# Designing a minibinder against a galactitol-specific PTS IIB component

The target is the putative galactitol-specific IIB component of the PTS system from *Clostridium tyrobutyricum*.

Target sequence: MRQIKIITVCGSGVVSSTMVANKLKNQIEDEKGYQVEATEANPGQLEGIMSSGSYDFIVALTPVTQSYDIPIIDGIGYLTGFGEDEVMEEIYKVIDGLDSNN

Starting binder sequence: SKKKLKELKKMVRKGLRILISLVREAEGDDEKINELLNELEEIIDKDDDLDFEEIIKTLEKLAEYADEEDAMILRSFLKTLKKEIEKAKKAQ

Predicted starting complex, target first:
């Protein structure tokens, strides 16, 4: 079973990133059967987290100004509840691309 | 199509209430921001038939005055809204 490692990036004044990360993890596991590990970060932590580990993509709930070698997906639709399907479509495109590389 | 439009309006109303709550929590002490949020609330509370043009104008003003984090959220919502309106026009 393939494990998917994601980072959810949230600011200090936004709804709890833990709720969003858990909801997203459960939905991917339910719909696709992958195991998902979600790491929560703020923008200041992101550089350190990226240097110490390997991740498949980032879901941004706050501006991410740095460029990274992995995709950054706009997760705002998941935060507001409007546009969730589009967020999931982008996530699944990225995940499908991981399978093609292997 | 009438059923799809009704669902879109329901989703937009729900999303706007969450959006207003997020921005008010972060910047609600700013008089201009709070004024625009109140205006937005009046639009969604007053009319069963949502005025998308008025919503877009108000959200664009909010994004102009808001801090960067809130402006990103507002602009992302606007992008999705404009896309869904275009989809609805194409379905005619």
């Amino acid at each position: 079973m393939r494990q998917i490692k994601i980072i959810t990036v949230c600011g200090s004044g936004v709804v709890s990133s833990t709720m969003v990360a858990n909801k997203l993890k459960n939905q991917i596991e339910d719909e696709k059967g992958y195991q998902v590990e979600a790491t929560e970060a703020n923008p200041g932590q992101l550089e350190g987290i990226m240097s110490s580990g390997s991740y498949d993509f980032i879901v941004a709930l706050t501006p991410v100004t740095q460029s990274y070698d992995i995709p950054i997906i706009d997760g705002i639709g998941y935060l507001t509840g409007f546009g969730e399907d589009e967020v999931m479509e982008e996530i699944y495109k990225v995940i499908d691309g991981l399978d093609s590389n292997n | 199509s009438k059923k799809k439009l009704k669902e879109l309006k329901k989703m937009v109303r729900k999303g706007l209430r969450i959006l207003i709550s997020l921005v008010r929590e972060a910047e609600g002490d700013d008089e201009k921001i709070n004024e625009l949020l109140n205006e937005l609330e009046e639009i969604i509370d007053k009319d069963d038939d949502l005025d998308f043009e008025e919503i877009i104008k108000t959200l664009e003003k909010l994004a102009e005055y808001a801090d960067e984090e809130d402006a990103m959220i507002l602009r992302s919502f606007l992008k999705t809204l404009k896309k869904e309106i275009e989809k609805a026009k194409k379905a005619q």

Every structure and binding outcome described here is predicted by computation, and none has been measured.

## 1. F77H

The F77H change is predicted to hurt binding. In the starting design, F77 on binder helix 4 lies against target T80 and F82, whereas the histidine variant cannot be placed on the target with confidence. Histidine keeps a flat ring but is smaller and more polar, which probably suits this hydrophobic patch poorly. The starting design remains the template, the best design so far and the one on which the next change is made.

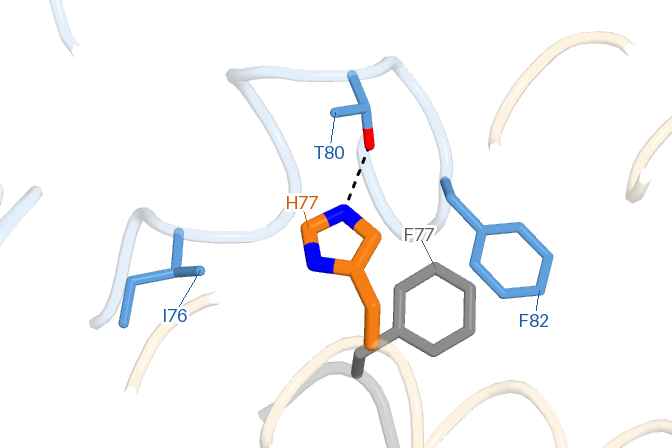
F77H beside target I76, T80 and F82, with the old side chain in gray, the new one in orange and target residues in blue. Dashes in these pictures mark polar contacts in a single prediction; the text follows the consensus of the predictions, so the two can differ.

## 2. E69F

The E69F variant is expected to bind the target worse. Binder E69, on helix 4, hydrogen-bonds to target T62 and rests against the neighbouring P63. With phenylalanine there, no reliable binding mode emerges. The ring cannot make that hydrogen bond and may be awkward to fit against the target loop. E69 stays.

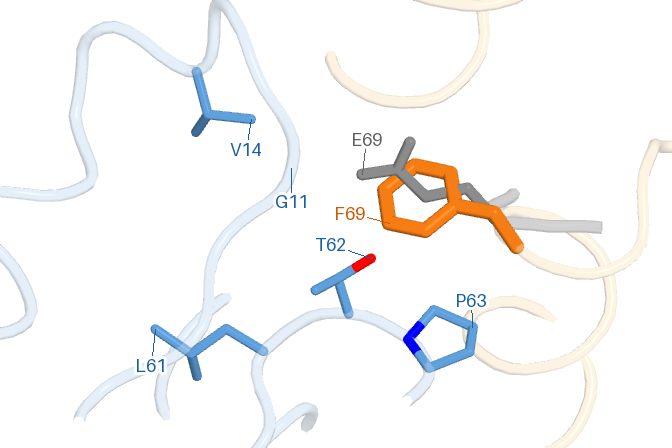
E69F among target G11, V14, L61, T62 and P63.

## 3. M11A

Judged against the template, the M11A variant has a firmer predicted hold on the target. Alanine, on binder helix 1, still touches target F82, as methionine did. The new contacts appear on helix 4, where binder E68 meets target P63 and binder M72 reaches target A60. Trimming the long side chain may let the whole binder settle more snugly. M11A is carried forward.

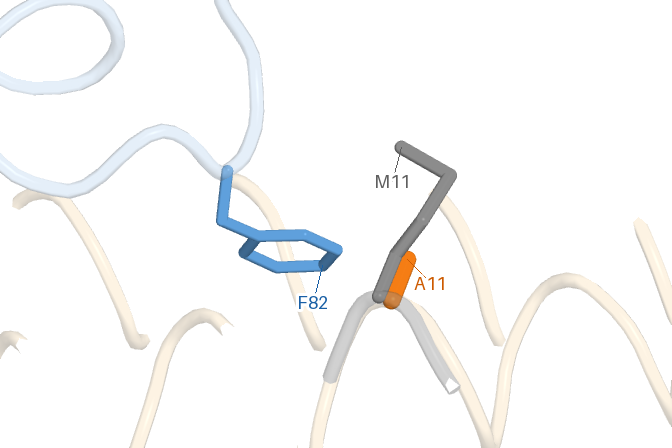
M11A next to target F82.

## 4. K83R

The K83R change weakens modelled binding. Binder K83, on helix 4, forms a salt bridge with target E86, and arginine keeps the bridge while also packing against that glutamate. Elsewhere, however, binder E68 leaves target P63 and binder M72 leaves target A60. In this template, the local gain seems to be outweighed by poorer seating at the other end of the helix. The change is not kept.

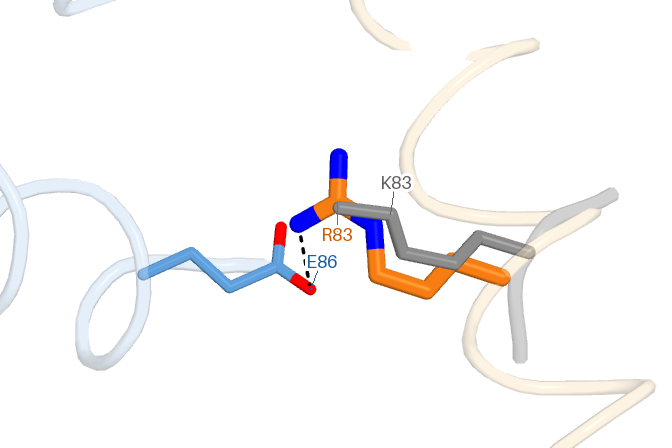
K83R beside target E86.

## 5. F77I

The F77I variant is predicted to bind the target far worse. Where phenylalanine lay against target T80 and F82, isoleucine gives no dependable arrangement of the complex. Hydrophobicity alone is apparently not enough. Taken with the histidine result, this suggests a site that needs both the shape and the nonpolar surface of a phenyl ring. The template keeps F77.

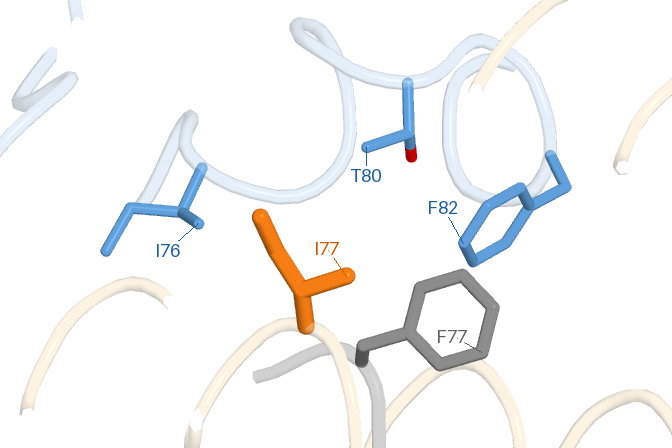
F77I with target I76, T80 and F82.

## 6. G15N

Compared with the template, the G15N variant has a much looser computed grip. Binder G15, on helix 1, only grazes target T80 and F82, and with asparagine the binder's placement becomes uncertain. A glycine with so little contact can look like spare room, but here the lack of a side chain probably lets the helix approach the target. G15 is retained.

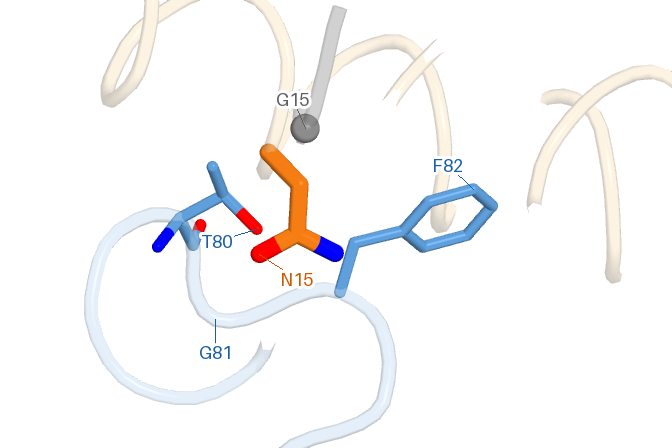
G15N near target T80, G81 and F82.

## 7. E68K

The E68K change is expected to hurt binding badly. Binder E68 leans on target P63, while lysine finds no lasting contact. One helical turn away, binder M72 also loses its contacts with target A60, T62 and I76. E68 has no salt bridge to the target, so a broken charge pair across the interface is not the explanation. This end of helix 4 seems instead to sit less well, and the template is unchanged.

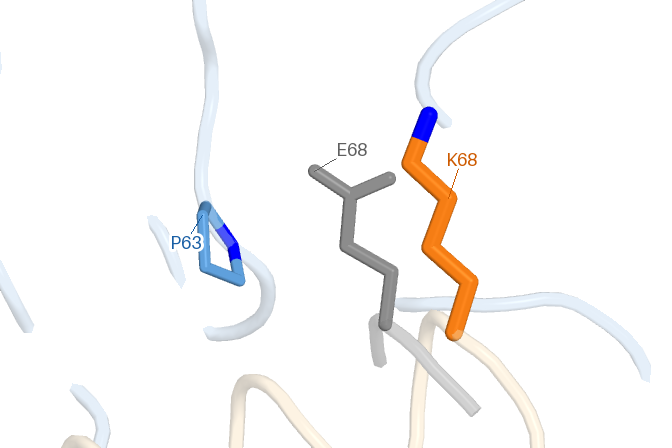
E68K next to target P63.

## 8. A11N

The A11N variant is modelled as binding the target worse. Asparagine still touches target F82, but the contacts that arrived with alanine disappear: binder E68 with target P63, and binder M72 with target A60. Since both nonpolar methionine and polar asparagine do worse than alanine, small size is the likely requirement here. A11 stays.

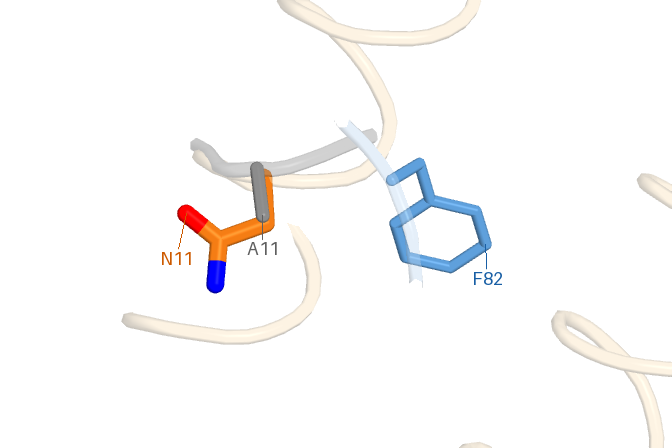
A11N beside target F82.

## 9. F77M+K83R+E84N

Against the template, the F77M+K83R+E84N variant has a far looser predicted hold. Binder M77 keeps contact with target F82 but gives up target T80. Binder R83 bridges to target E89 as well as E86, and binder N84 stays against target F82 while removing a negative charge close to target E86.

The electrostatics look better, yet binder E68 loses target P63, and binder M72 loses target A60 and T62. Removing the F77 ring is a plausible cause, given the earlier single changes, but the effects cannot be separated here. None of the changes is kept.

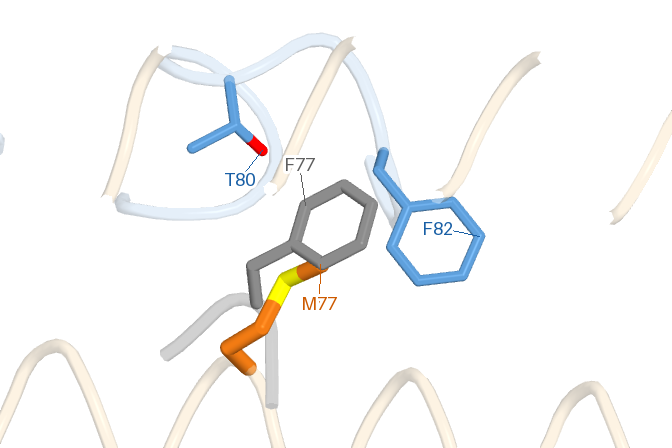
The F77M change with target T80 and F82.

## 10. M72F

The M72F change is predicted to help binding. Binder M72 already lies against target A60, T62, P63 and I76, and phenylalanine preserves these contacts while adding target L61. A broad, rigid ring probably covers the surface between the target's loop and helix more fully than flexible methionine does, with less freedom to lose on binding. M72F joins M11A in the template.

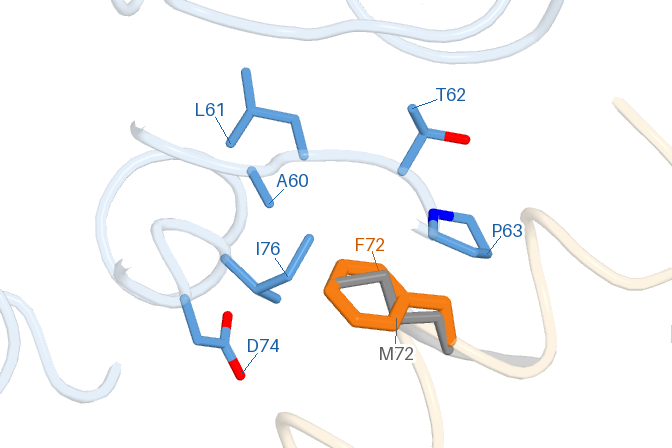
M72F among target A60, L61, T62, P63, D74 and I76.

## 11. K79R+K83R+A88F

The K79R+K83R+A88F variant is computed to bind the target better. All three positions are on binder helix 4. K79 had no persistent partner, but R79 forms a salt bridge with target D74. Binder R83 packs and pairs with target E86, just as lysine does in this template, and position 88 makes no stable target contact with either side chain.

The new bridge is the most visible explanation, particularly as K83R alone was unfavorable in an earlier template, but no variant isolates K79R. All three changes are carried forward together.

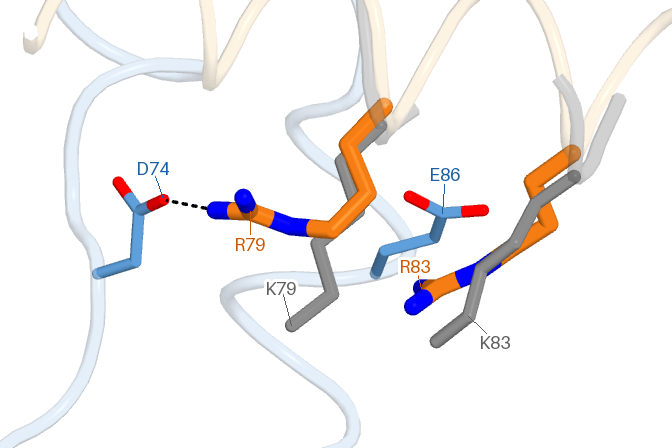
K79R and K83R with target D74 and E86.

## 12. E69M+F77Y+T80V

Relative to the template, the modelled hold of the E69M+F77Y+T80V variant is much looser. In the template, binder E69 now rests on target G11 and hydrogen-bonds to the backbone of target S12. Binder F77 meets target T80 and F82, and the binder's own T80 also touches target F82.

The variant yields no trustworthy complex. Methionine cannot replace the glutamate's hydrogen bond, and tyrosine brings a hydroxyl into a largely nonpolar site, but any of the three changes could contribute. The template stands.

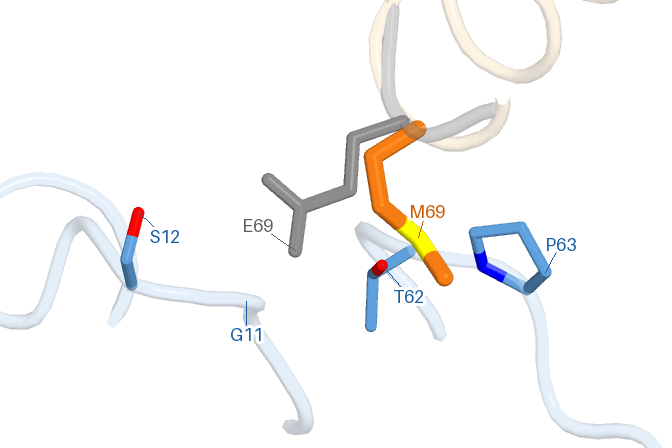
The E69M change, with the variant laid onto the earlier design's pose, near target G11, S12, T62 and P63.

## 13. V12I+I18V+K89R

The V12I+I18V+K89R changes are predicted to be roughly neutral for binding. On binder helix 1, I12 keeps the contact with target F82 and V18 the contact with target T80. Position 89, on helix 4, has no regular target partner before or after. The helix 1 sites seem to tolerate a carbon more or less, although opposing effects could be cancelling. With no clear gain, the template stays as it is.

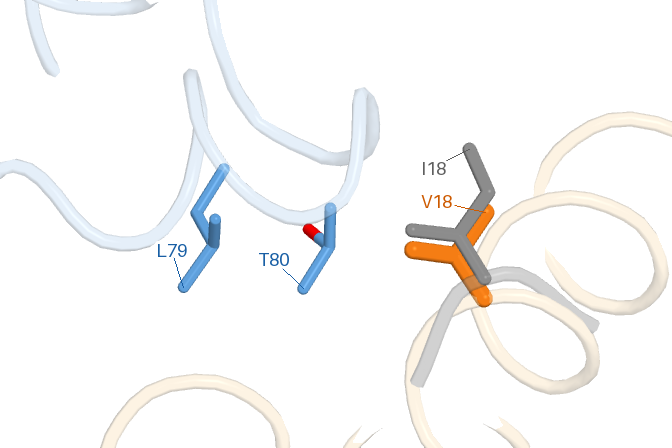
The I18V change beside target L79 and T80.

## 14. S76A

The S76A variant is expected to bind the target less well. Binder S76, on helix 4, hydrogen-bonds to target D74 and sits against target I76. Alanine preserves the packing but lacks the hydroxyl for the bond, and binder E69 also loses its bond to the backbone of target S12. This small polar residue probably helps hold the helix in register, and it is kept.

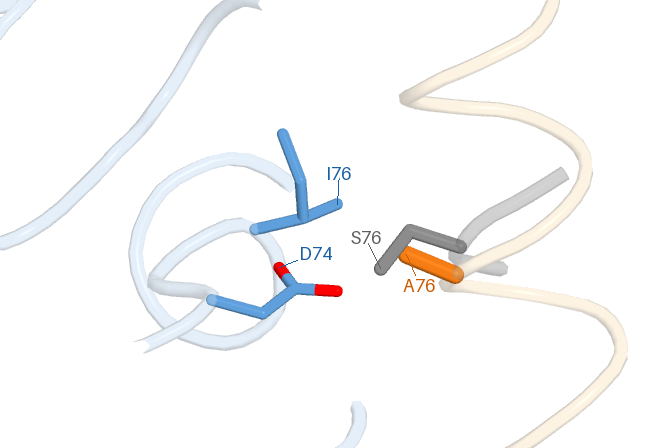
S76A with target D74 and I76.

## 15. L22H+F77T+L81Y

Set against the template, the L22H+F77T+L81Y variant has a far weaker predicted grip. In the template, binder L22 on helix 1 contacts target L79, binder F77 covers target T80 and F82, and binder L81 on helix 4 adjoins target F82. The variant has no convincing docked position. Each change adds polarity and alters shape at a hydrophobic contact, which probably undermines the patch, though the blame cannot be divided. All three are dropped.

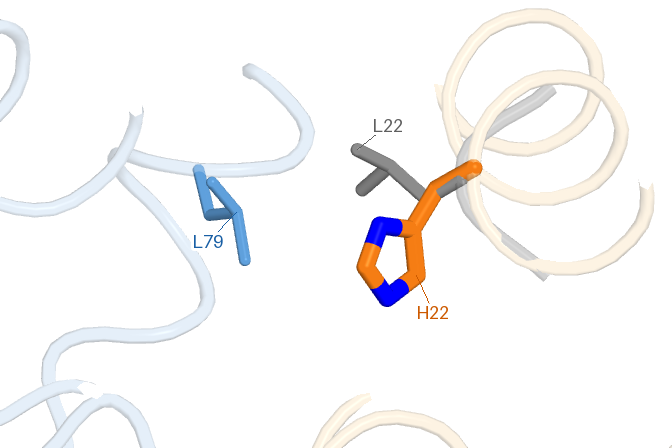
The L22H change, with the variant laid onto the earlier design's pose, next to target L79.

## 16. E68R+E69N+R83V

The E68R+E69N+R83V changes hurt computed binding. Binder R68 still lies against target P63. Binder N69 hydrogen-bonds to target T62, replacing the glutamate's contacts with target G11 and S12. Binder V83 scarcely reaches target E86, which pairs with binder K87 instead. The interface thus finds substitute polar contacts, but they apparently do not make up for what is lost. No single change can be held responsible, and none is adopted.

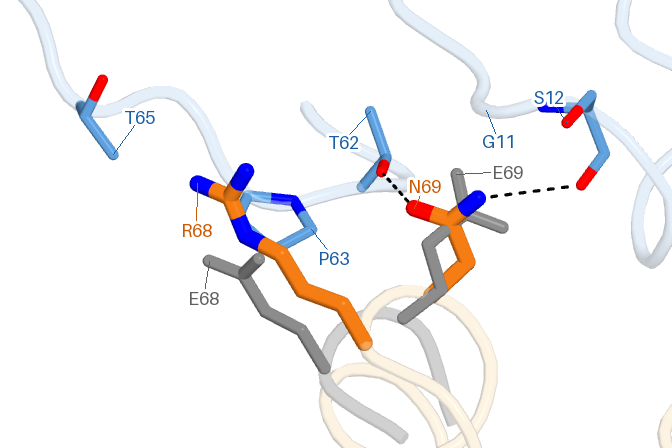
E68R and E69N near target G11, S12, T62, P63 and T65.

## 17. L22M+I73V+R79Y

The L22M+I73V+R79Y variant is predicted to hold the target far more loosely than the template does. Binder M22 maintains the contact with target L79. On helix 4, the shorter V73 still meets target I76 but no longer reaches target L79, while binder Y79 loses the salt bridge to target D74 and finds no stable replacement. Thinner packing and the missing charge pair may both contribute. The changes are discarded.

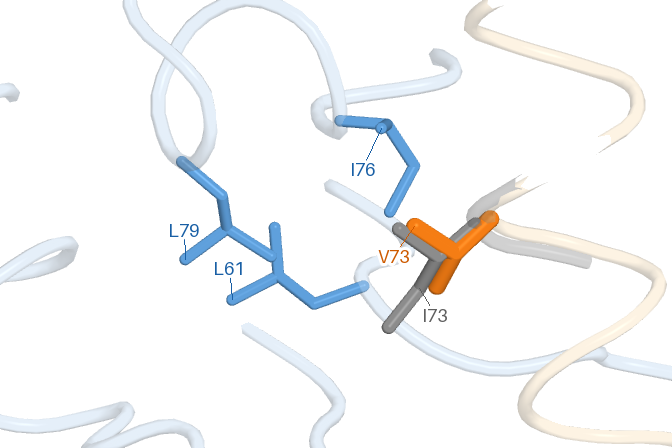
The I73V change among target L61, I76 and L79.

## The final design

The best design is variant 11, which carries M11A+M72F+K79R+K83R+A88F relative to the start. It is predicted to bind far better than the starting design, and its interface is modelled with confidence.

Final binder sequence: SKKKLKELKKAVRKGLRILISLVREAEGDDEKINELLNELEEIIDKDDDLDFEEIIKTLEKLAEYADEEDAFILRSFLRTLKREIEKFKKAQ

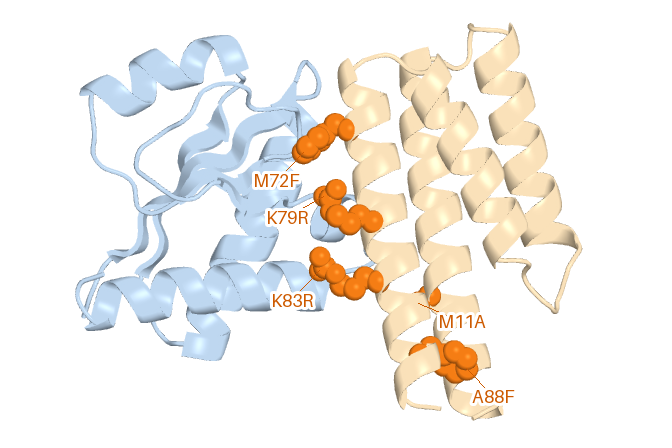
The whole final complex, with the target in pale blue, the binder in pale orange and the side chains that differ from the start as orange spheres.

## What this target wants from a binder

The predictions favor a close, largely nonpolar fit around target F82, supplied by binder A11, V12, F77, T80, L81 and E84. Binder I18, L22 and I73 extend this surface over target T80, L79 and I76. Phenylalanine is preferred at binder position 77, since every variant that replaces it fares worse. Binder positions 11 and 15 do best small, while 12 and 18 appear to accept conservative aliphatic swaps.

Along the target stretch from A60 to P63, the models favor phenylalanine at binder position 72 and glutamate at 68, with binder E69 bonding to the backbone of target S12. Target D74 is best served by a hydroxyl at binder position 76 and probably an arginine at 79, and target E86 by a positive side chain at 83. Neither arginine over lysine at 83 nor phenylalanine at 88 has a demonstrated benefit of its own.

The predictions argue against adding bulk where helix 1 comes close at positions 11 and 15, putting polar groups into the hydrophobic patch, placing lysine at 68, or removing the binder's hydrogen-bonding groups at 69 and 76. They also favor changes that keep helix 4 seated against target A60 to P63, because a side chain can preserve its own contact while that distant packing is lost.